A nanobody against a DUF4224 domain-containing protein from Burkholderiales

The nanobody covers a mostly helical surface of its target, a DUF4224 domain-containing protein from Burkholderiales. The helices present acidic side chains, a hydrophobic patch of leucine, valine, cysteine and alanine, and a neighbouring arginine and glutamine, while a few loop residues complete the site. All structures and binding outcomes here are computed predictions, not measurements.

Target sequence: MTAILNPEELLSLTGYNRPTEQLRELLRQGFYRARRSPSDGSVILERPHYDAVCAGASKPANEPRVRPPRLRAT

Starting nanobody sequence: QVQLQESGGGLVQAGGSLRLSCTTSGRTSSINIISWFRQAPGEEREFVGAILVVVGSAYYADSVKGRFTISRDNAKNTFYLQMNSLKTEDTAVYYCAARAREYPSGTGSFYQYWGQGTQVTVSS

Co-folded model of the target and the binder:
Amino acid sequence: MTAILNPEELLSLTGYNRPTEQLRELLRQGFYRARRSPSDGSVILERPHYDAVCAGASKPANEPRVRPPRLRAT
Amino acid sequence: QVQLQESGGGLVQAGGSLRLSCTTSGRTSSINIISWFRQAPGEEREFVGAILVVVGSAYYADSVKGRFTISRDNAKNTFYLQMNSLKTEDTAVYYCAARAREYPSGTGSFYQYWGQGTQVTVSS
């Protein structure tokens, strides 16, 4: 199993063959880590990220609420 | 519009097997992901597994991996959850859910369609 989705999976998921359209559609669907490869311009969607979005767990753990520094000016 | 209906739930002894069905109808051509969730009383709904419909790639929660399998009927309107080596902690209402590719984004809900649920009870 590859670490990224293959072209057939990307086509099935997005309905597009062109990388620009694929990326736009993936971002719209909530695959916020999707990106273009700097080497050949193809779309990269990592399988662990795909799995996490499908499971509904796209946000990592909370803790320890690291507040923006400015909030401590009280 | 898509409709989902689960069936196949029931009472089963620990160690046993059960197969759930999720029958899809309506405008099903745009469905690209089918998933299963479950919810026990007093608990939040828990992810079980998902399948990328056309390709057939499937992913499972660690708690069921190796015991549960998602598959698709040749008629392509029914998805199955085969549950083997069942444990009492698998007791829950099981729901199937679907994501359609053309669904307008920005709602925060990844799955647009849900079934009514089917009860699975695993006795010791």

Numbering runs sequentially along each chain and follows no antibody scheme. Each variant is made from, and compared with, the parent sequence, meaning the best design so far.

Variant 1. V55L, in CDR2, is predicted to be deleterious. The parent's valine rests against target E8 and E9, whereas the leucine variant cannot be placed reliably on the target. A longer side chain may fit poorly against this helix.

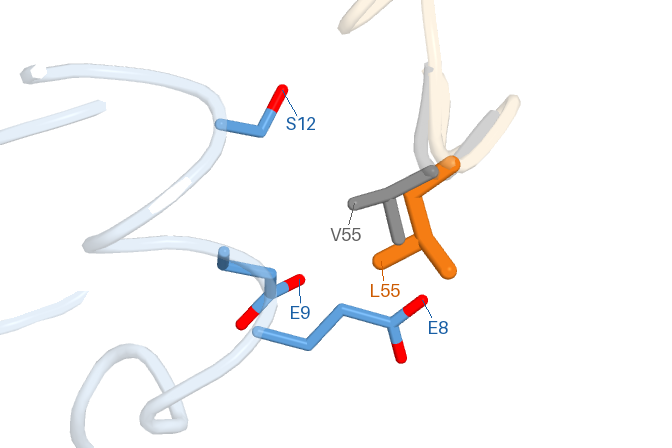
V55L laid onto the parent's pose, with the old side chain in gray, the new one in orange and target E8, E9 and S12 in blue. Only one of the repeated predictions is pictured each time, with dashes for its possible hydrogen bonds; some don't hold up in repeat predictions, and the text doesn't count them.

Variant 2. N32D, in CDR1, is expected to hurt badly. The asparagine hydrogen-bonds to the backbone of target L13, and with aspartate no dependable complex emerges. Aspartate has a similar shape but is charged and cannot donate a hydrogen bond, either of which could explain the loss.

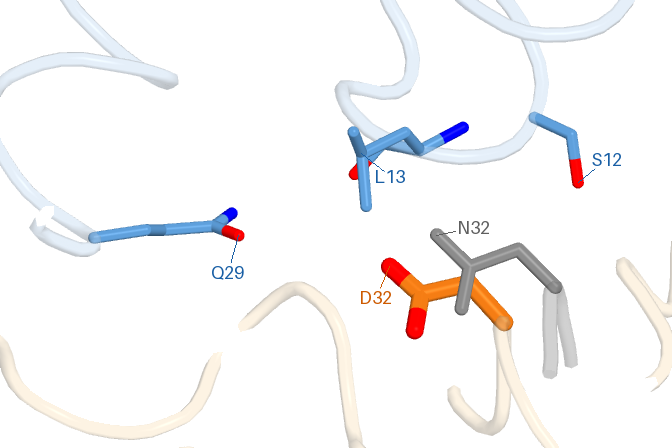
N32D with target S12, L13 and Q29.

Variant 3. V55I gives a poorer predicted binder. Isoleucine keeps the branching of the valine that lies against target E8 and E9, yet the binding mode becomes uncertain. Together with the leucine result, this suggests little room for even one more carbon.

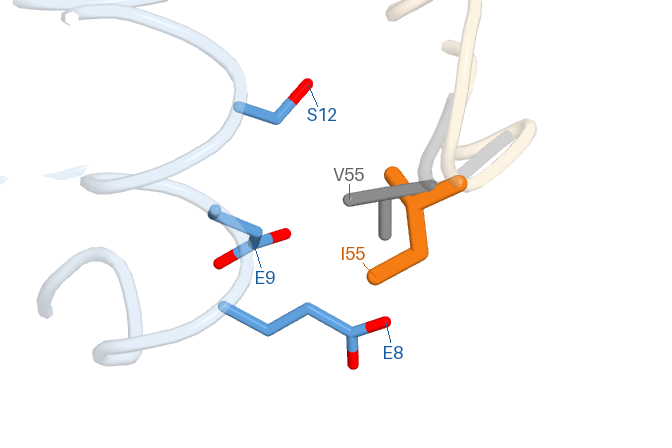
V55I laid onto the parent's pose, beside target E8, E9 and S12.

Variant 4. V54G, in CDR2, is predicted to be strongly beneficial, and this variant becomes the parent sequence. Valine and glycine alike only graze target S12, but the nanobody shifts. Binder N32 now packs against target L13, binder L52 reaches target S12, and binder R101 hydrogen-bonds to that serine's backbone, while binder S105 loses its bond to the backbone of target R28. Glycine's small size or backbone freedom probably lets its neighbours settle more closely.

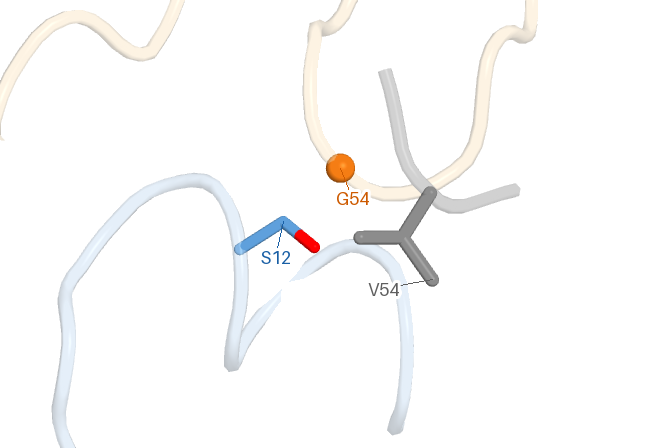
V54G with target S12.

Variant 5. V55T is predicted to be neutral, so the parent sequence stays. Threonine, close to valine in size and shape, keeps the packing against target E8 and E9. The backbone of binder G54 gains a hydrogen bond to target S12, while those from binder R99 to target Q29 and from the binder R101 backbone to target R28 disappear. Size seems to matter more than polarity here.

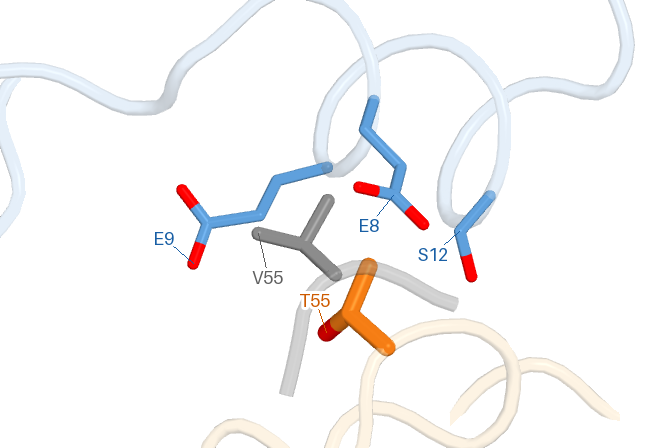
V55T with target E8, E9 and S12.

Variant 6. S57N in CDR2, with S105I and Y111M in CDR3, is predicted to impair binding severely. In the parent, S57 hydrogen-bonds to target E9, S105 brushes target R28, and Y111 lies against target C54 and bonds to its backbone. The variant has no reliable placement. Methionine lacks tyrosine's ring and hydroxyl, a plausible cost, but the effects of the substitutions cannot be separated.

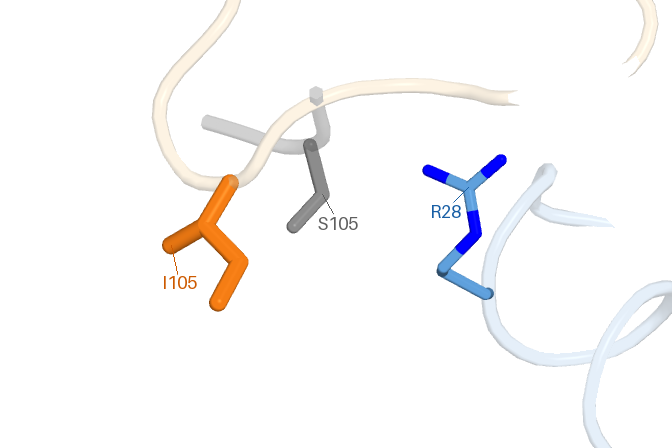
S105I laid onto the parent's pose, near target R28.

Variant 7. P104Y, in CDR3, is predicted to be tolerated, without gain, and is not kept. The nanobody moves, but tyrosine, like proline, makes only glancing contact with target R28. The larger ring apparently finds nothing useful to pack against.

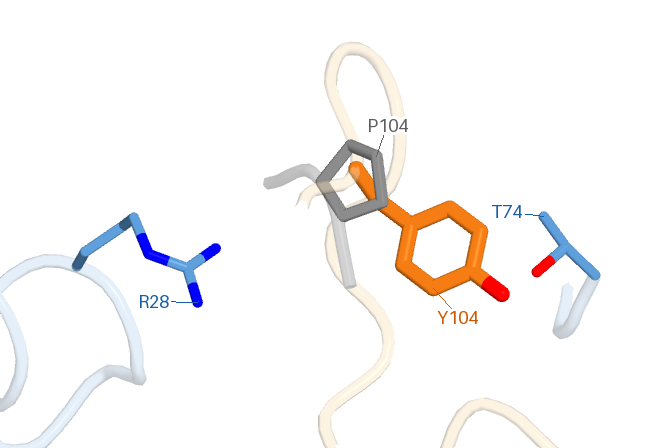
P104Y with target R28 and T74.

Variant 8. Combining A50W and S57Y in CDR2 with F110M in CDR3 is predicted to be highly damaging. The parent's A50 just reaches target C54, its S57 bonds to target E9, and its F110 sits on the hydrophobic patch of target F31, V53 and C54. No convincing complex is modelled afterwards. Added bulk in CDR2, loss of the phenyl ring, or both could be responsible.

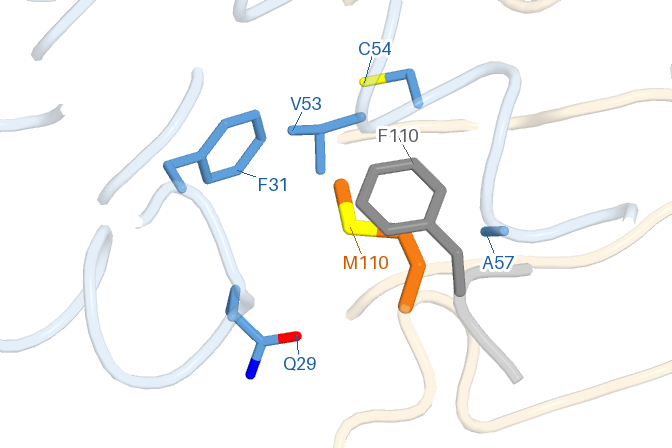
F110M with target Q29, F31, V53, C54 and A57.

Variant 9. R99S and R101S, both in CDR3, make a far poorer predicted binder. Binder R99 packs against and hydrogen-bonds to target Q29. Binder R101 bonds to the backbone of target S12, leans on target T14 and uses its own backbone to bond to target R28. With serines the docking is uncertain, probably because such short side chains cannot span the same distances, though neither substitution is tested alone.

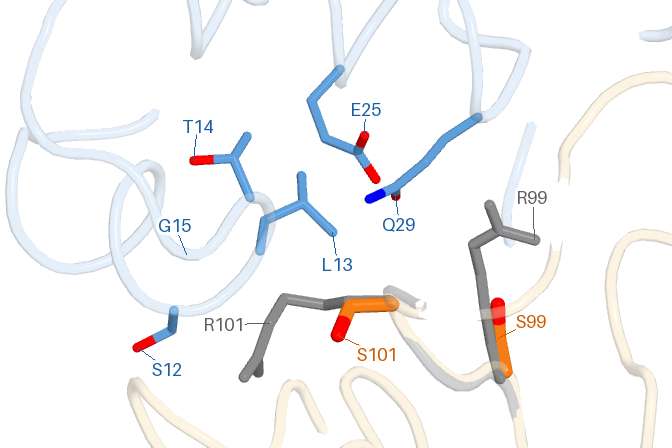
R99S and R101S laid onto the parent's pose, with target S12, L13, T14, G15, E25 and Q29.

Variant 10. L52V, in CDR2, is expected to hurt greatly. Leucine lies across target E9, S12 and L13, and the valine variant finds no well-defined position. Since both side chains are hydrophobic, leucine's reach and shape appear to be what counts.

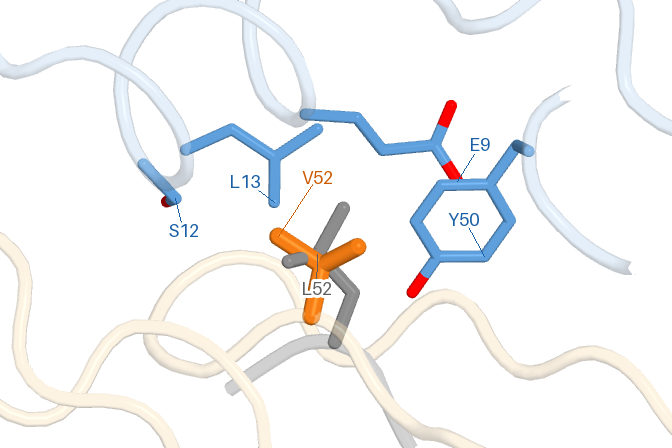
L52V with target E9, S12, L13 and Y50.

Variant 11. N32D, S57D and F110I, one in each CDR, are together predicted to be strongly deleterious. The original residues engage target L13, target E9 and the target's F31, V53 and C54 patch, respectively, and the new complex is too uncertain to read. N32D was already unfavorable alone in an earlier parent. In addition, binder D57 may repel target E9, and isoleucine may cover the patch less well than a ring.

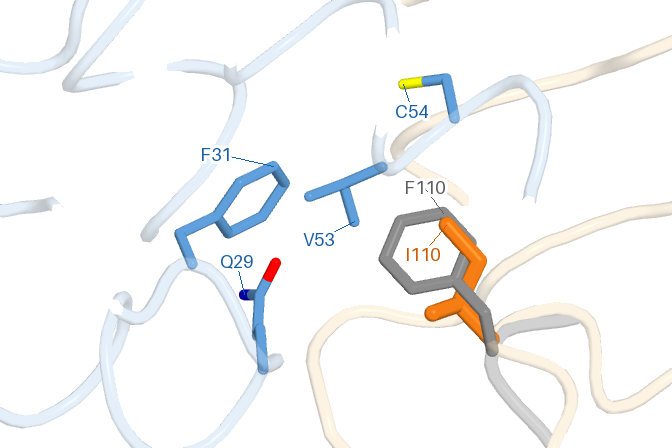
F110I laid onto the parent's pose, with target Q29, F31, V53 and C54.

Variant 12. With L52N and Y59W, both in CDR2, predicted binding is much poorer. The parent's L52 covers target E9, S12 and L13 and its Y59 rests on target D51, while the variant lacks a trustworthy binding mode. Asparagine, like valine, may be unable to reproduce leucine's packing, but the tryptophan's share is unknown.

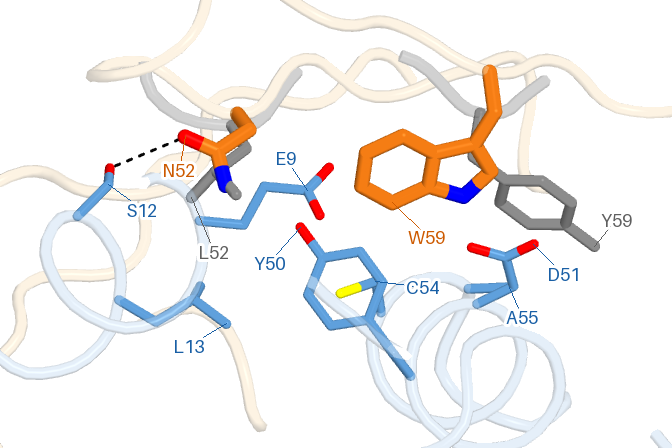
L52N and Y59W with target E9, S12, L13, Y50, D51, C54 and A55.

Variant 13. N32I in CDR1 with A100G in CDR3 is predicted to be advantageous, and both enter the parent sequence. Binder position 32 gives up its hydrogen bond and packing with target L13 and now only skims target S12, L13 and Q29. Position 100 makes no lasting contact before or after. As the pose shifts, hydrogen bonds form from the binder G54 backbone to target S12, and from binder R99 and R101 to the backbones of target Q29 and T14, respectively, although R101 stops packing against T14. The benefit may therefore be indirect, and cannot be assigned to either substitution.

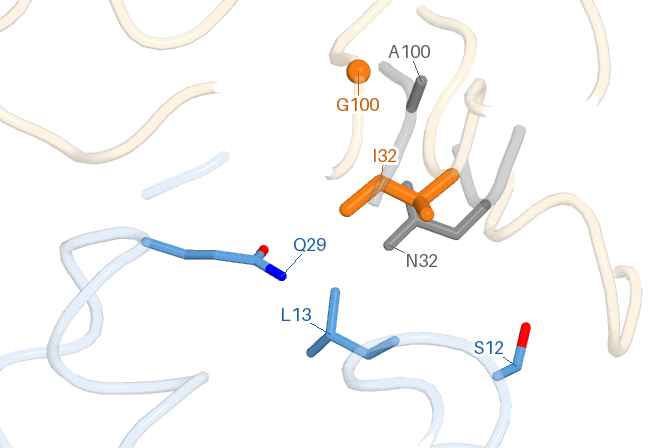
N32I and A100G with target S12, L13 and Q29.

Variant 14. V55T, now in the new parent sequence, is again predicted to be neutral and is not retained. Packing against target E8 and E9 persists. Binder R101 loses its hydrogen bond to the backbone of target T14, apparently at little cost.

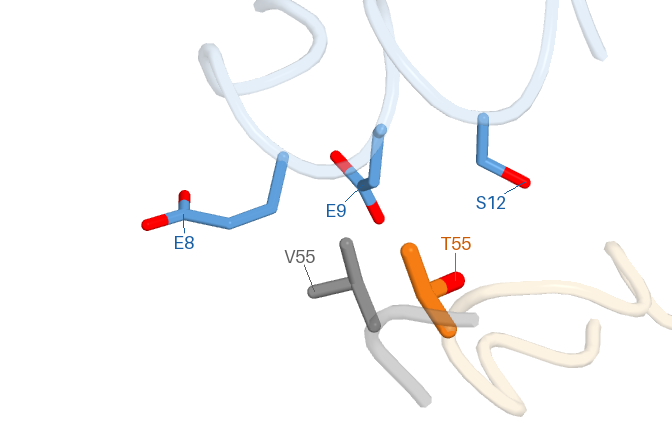
V55T beside target E8, E9 and S12.

Variant 15. I32Y, in CDR1, is predicted to impair binding. Unlike the lightly touching isoleucine, tyrosine packs against target L13 and Q29 and hydrogen-bonds to the latter. The nanobody shifts, binder I33 meets target C54, and the backbone bond to target S12 passes from binder G54 to V55. However, binder R99 loses its packing against target Q29, and binder R101 its bond to the target T14 backbone. The ring may win its contacts at the expense of CDR3.

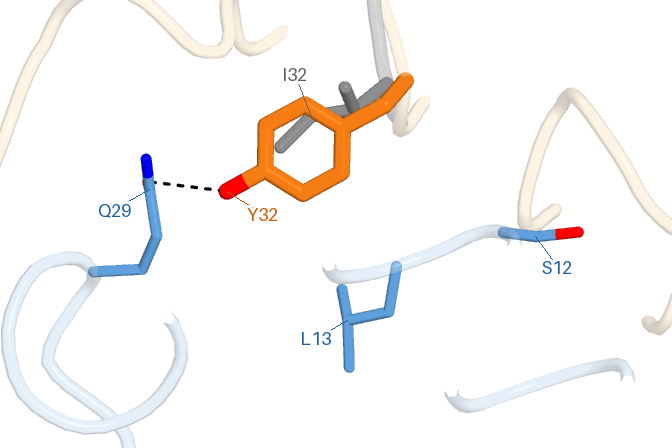
I32Y with target S12, L13 and Q29, the parent laid onto the variant's pose.

Variant 16. E102Y, S109M and Q112E, all in CDR3, are expected to help and are carried into the parent sequence. Where serine had no stable contact, M109 packs against R67 in a target loop, and methionine suits the aliphatic part of an arginine. Binder position 102 still only grazes target R28, and 112 stays unengaged. In the shifted pose, the binder Y103 backbone bonds to target R28 in place of the S105 backbone. Binder R99 and R101 lose their bonds to the backbones of target Q29 and T14, and R99 comes near the like charge of target R28. The methionine contact may outweigh these costs, but no variant isolates it.

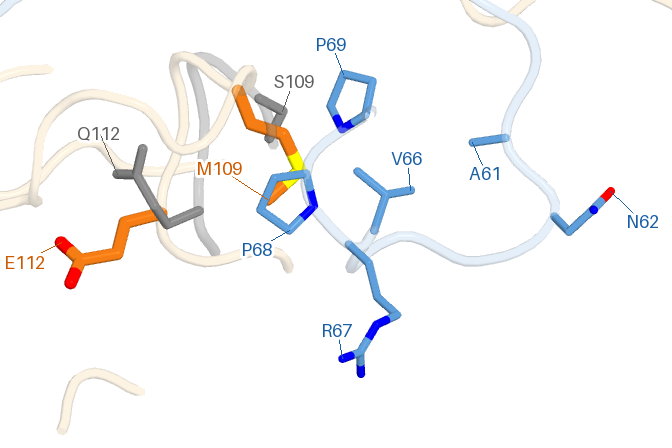
S109M and Q112E with target A61, N62, V66, R67, P68 and P69.

Variant 17. G54N and Y59K in CDR2, with T107Y in CDR3, yield a poorer predicted binder. N54 lacks glycine's backbone hydrogen bond to target S12, K59 packs against target D51 as tyrosine did, and position 107 remains without a steady partner. The nanobody moves, so that its R101 and S105 bond to the backbones of target L13 and R28, respectively, while its M109 leaves target R67. Restoring a side chain at binder position 54 may undo glycine's benefit, though the other substitutions could contribute.

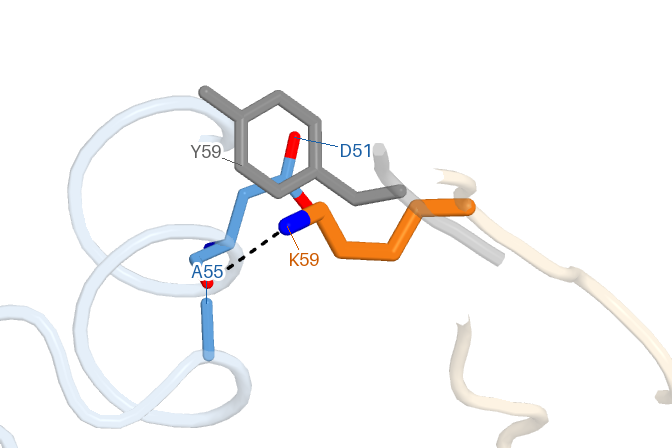
Y59K with target D51 and A55.

Variant 18. R101S, Y102Q and M109L, all in CDR3, are predicted to be very damaging. None of the new residues holds a contact, so R101's hydrogen bonds with target S12 and R28, Y102's light touch on target R28 and M109's packing against target R67 all vanish. In the altered pose, binder I32 packs against target L13 and binder R99 bonds to target Q29, evidently too little to compensate. R101S also appears in variant 9, which implicates it without proving it responsible.

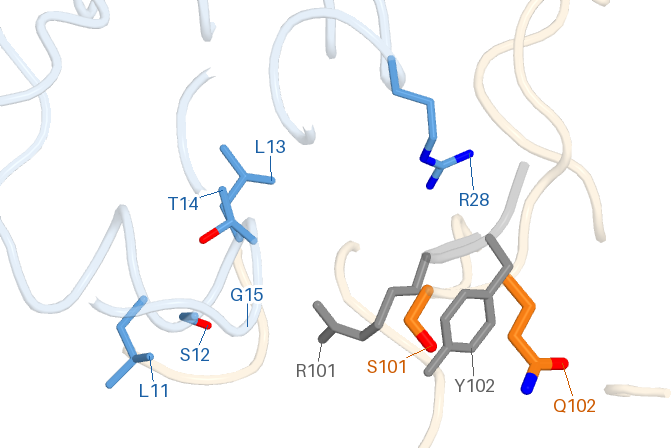
R101S and Y102Q with target L11, S12, L13, T14, G15 and R28.

The best design overall is variant 16, which carries N32I, V54G, A100G, E102Y, S109M and Q112E. It is a far better predicted binder than the start, and its interface is modelled with confidence.

Final nanobody sequence: QVQLQESGGGLVQAGGSLRLSCTTSGRTSSIIIISWFRQAPGEEREFVGAILVGVGSAYYADSVKGRFTISRDNAKNTFYLQMNSLKTEDTAVYYCAARGRYYPSGTGMFYEYWGQGTQVTVSS

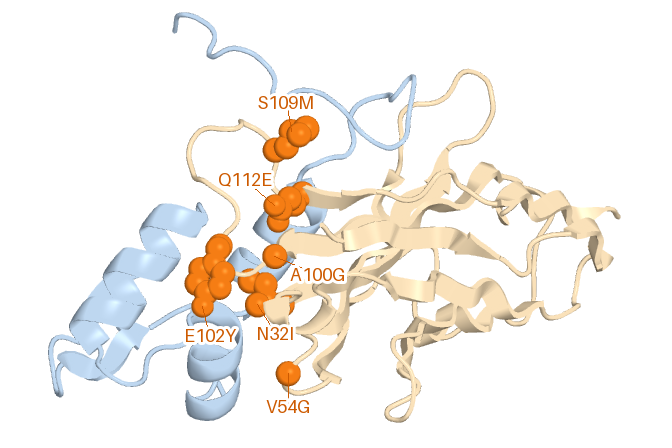
The whole final complex, with the target in pale blue, the binder in pale orange and the side chains that differ from the start as orange spheres.

In CDR2, the predictions favor a close fit to the target helix bearing E8, E9, S12 and L13. That means leucine at binder position 52, glycine at 54, and a compact valine or threonine at 55. Binder S57 offers a hydroxyl to target E9 and binder Y59 rests on target D51, although both are varied only in combinations.

On the target's hydrophobic surface, the favored design keeps large nonpolar and aromatic side chains. Binder F110 covers target F31, V53 and C54, binder Y111 and framework F47 also meet target C54, and binder I33 lies on target L13. Its CDR3 reaches target Q29, S12 and R28 through R99, R101 and the Y103 backbone, and target R67 through M109. These preferences rest on modelled contacts and, for some, on grouped substitutions.

The predictions disfavor shortening binder L52, enlarging V55, restoring a side chain at 54, and placing aspartate or tyrosine at 32, where isoleucine is accommodated. Every combination that replaces binder S57, R101 or F110 is also predicted to bind far more poorly, so these residues are best retained.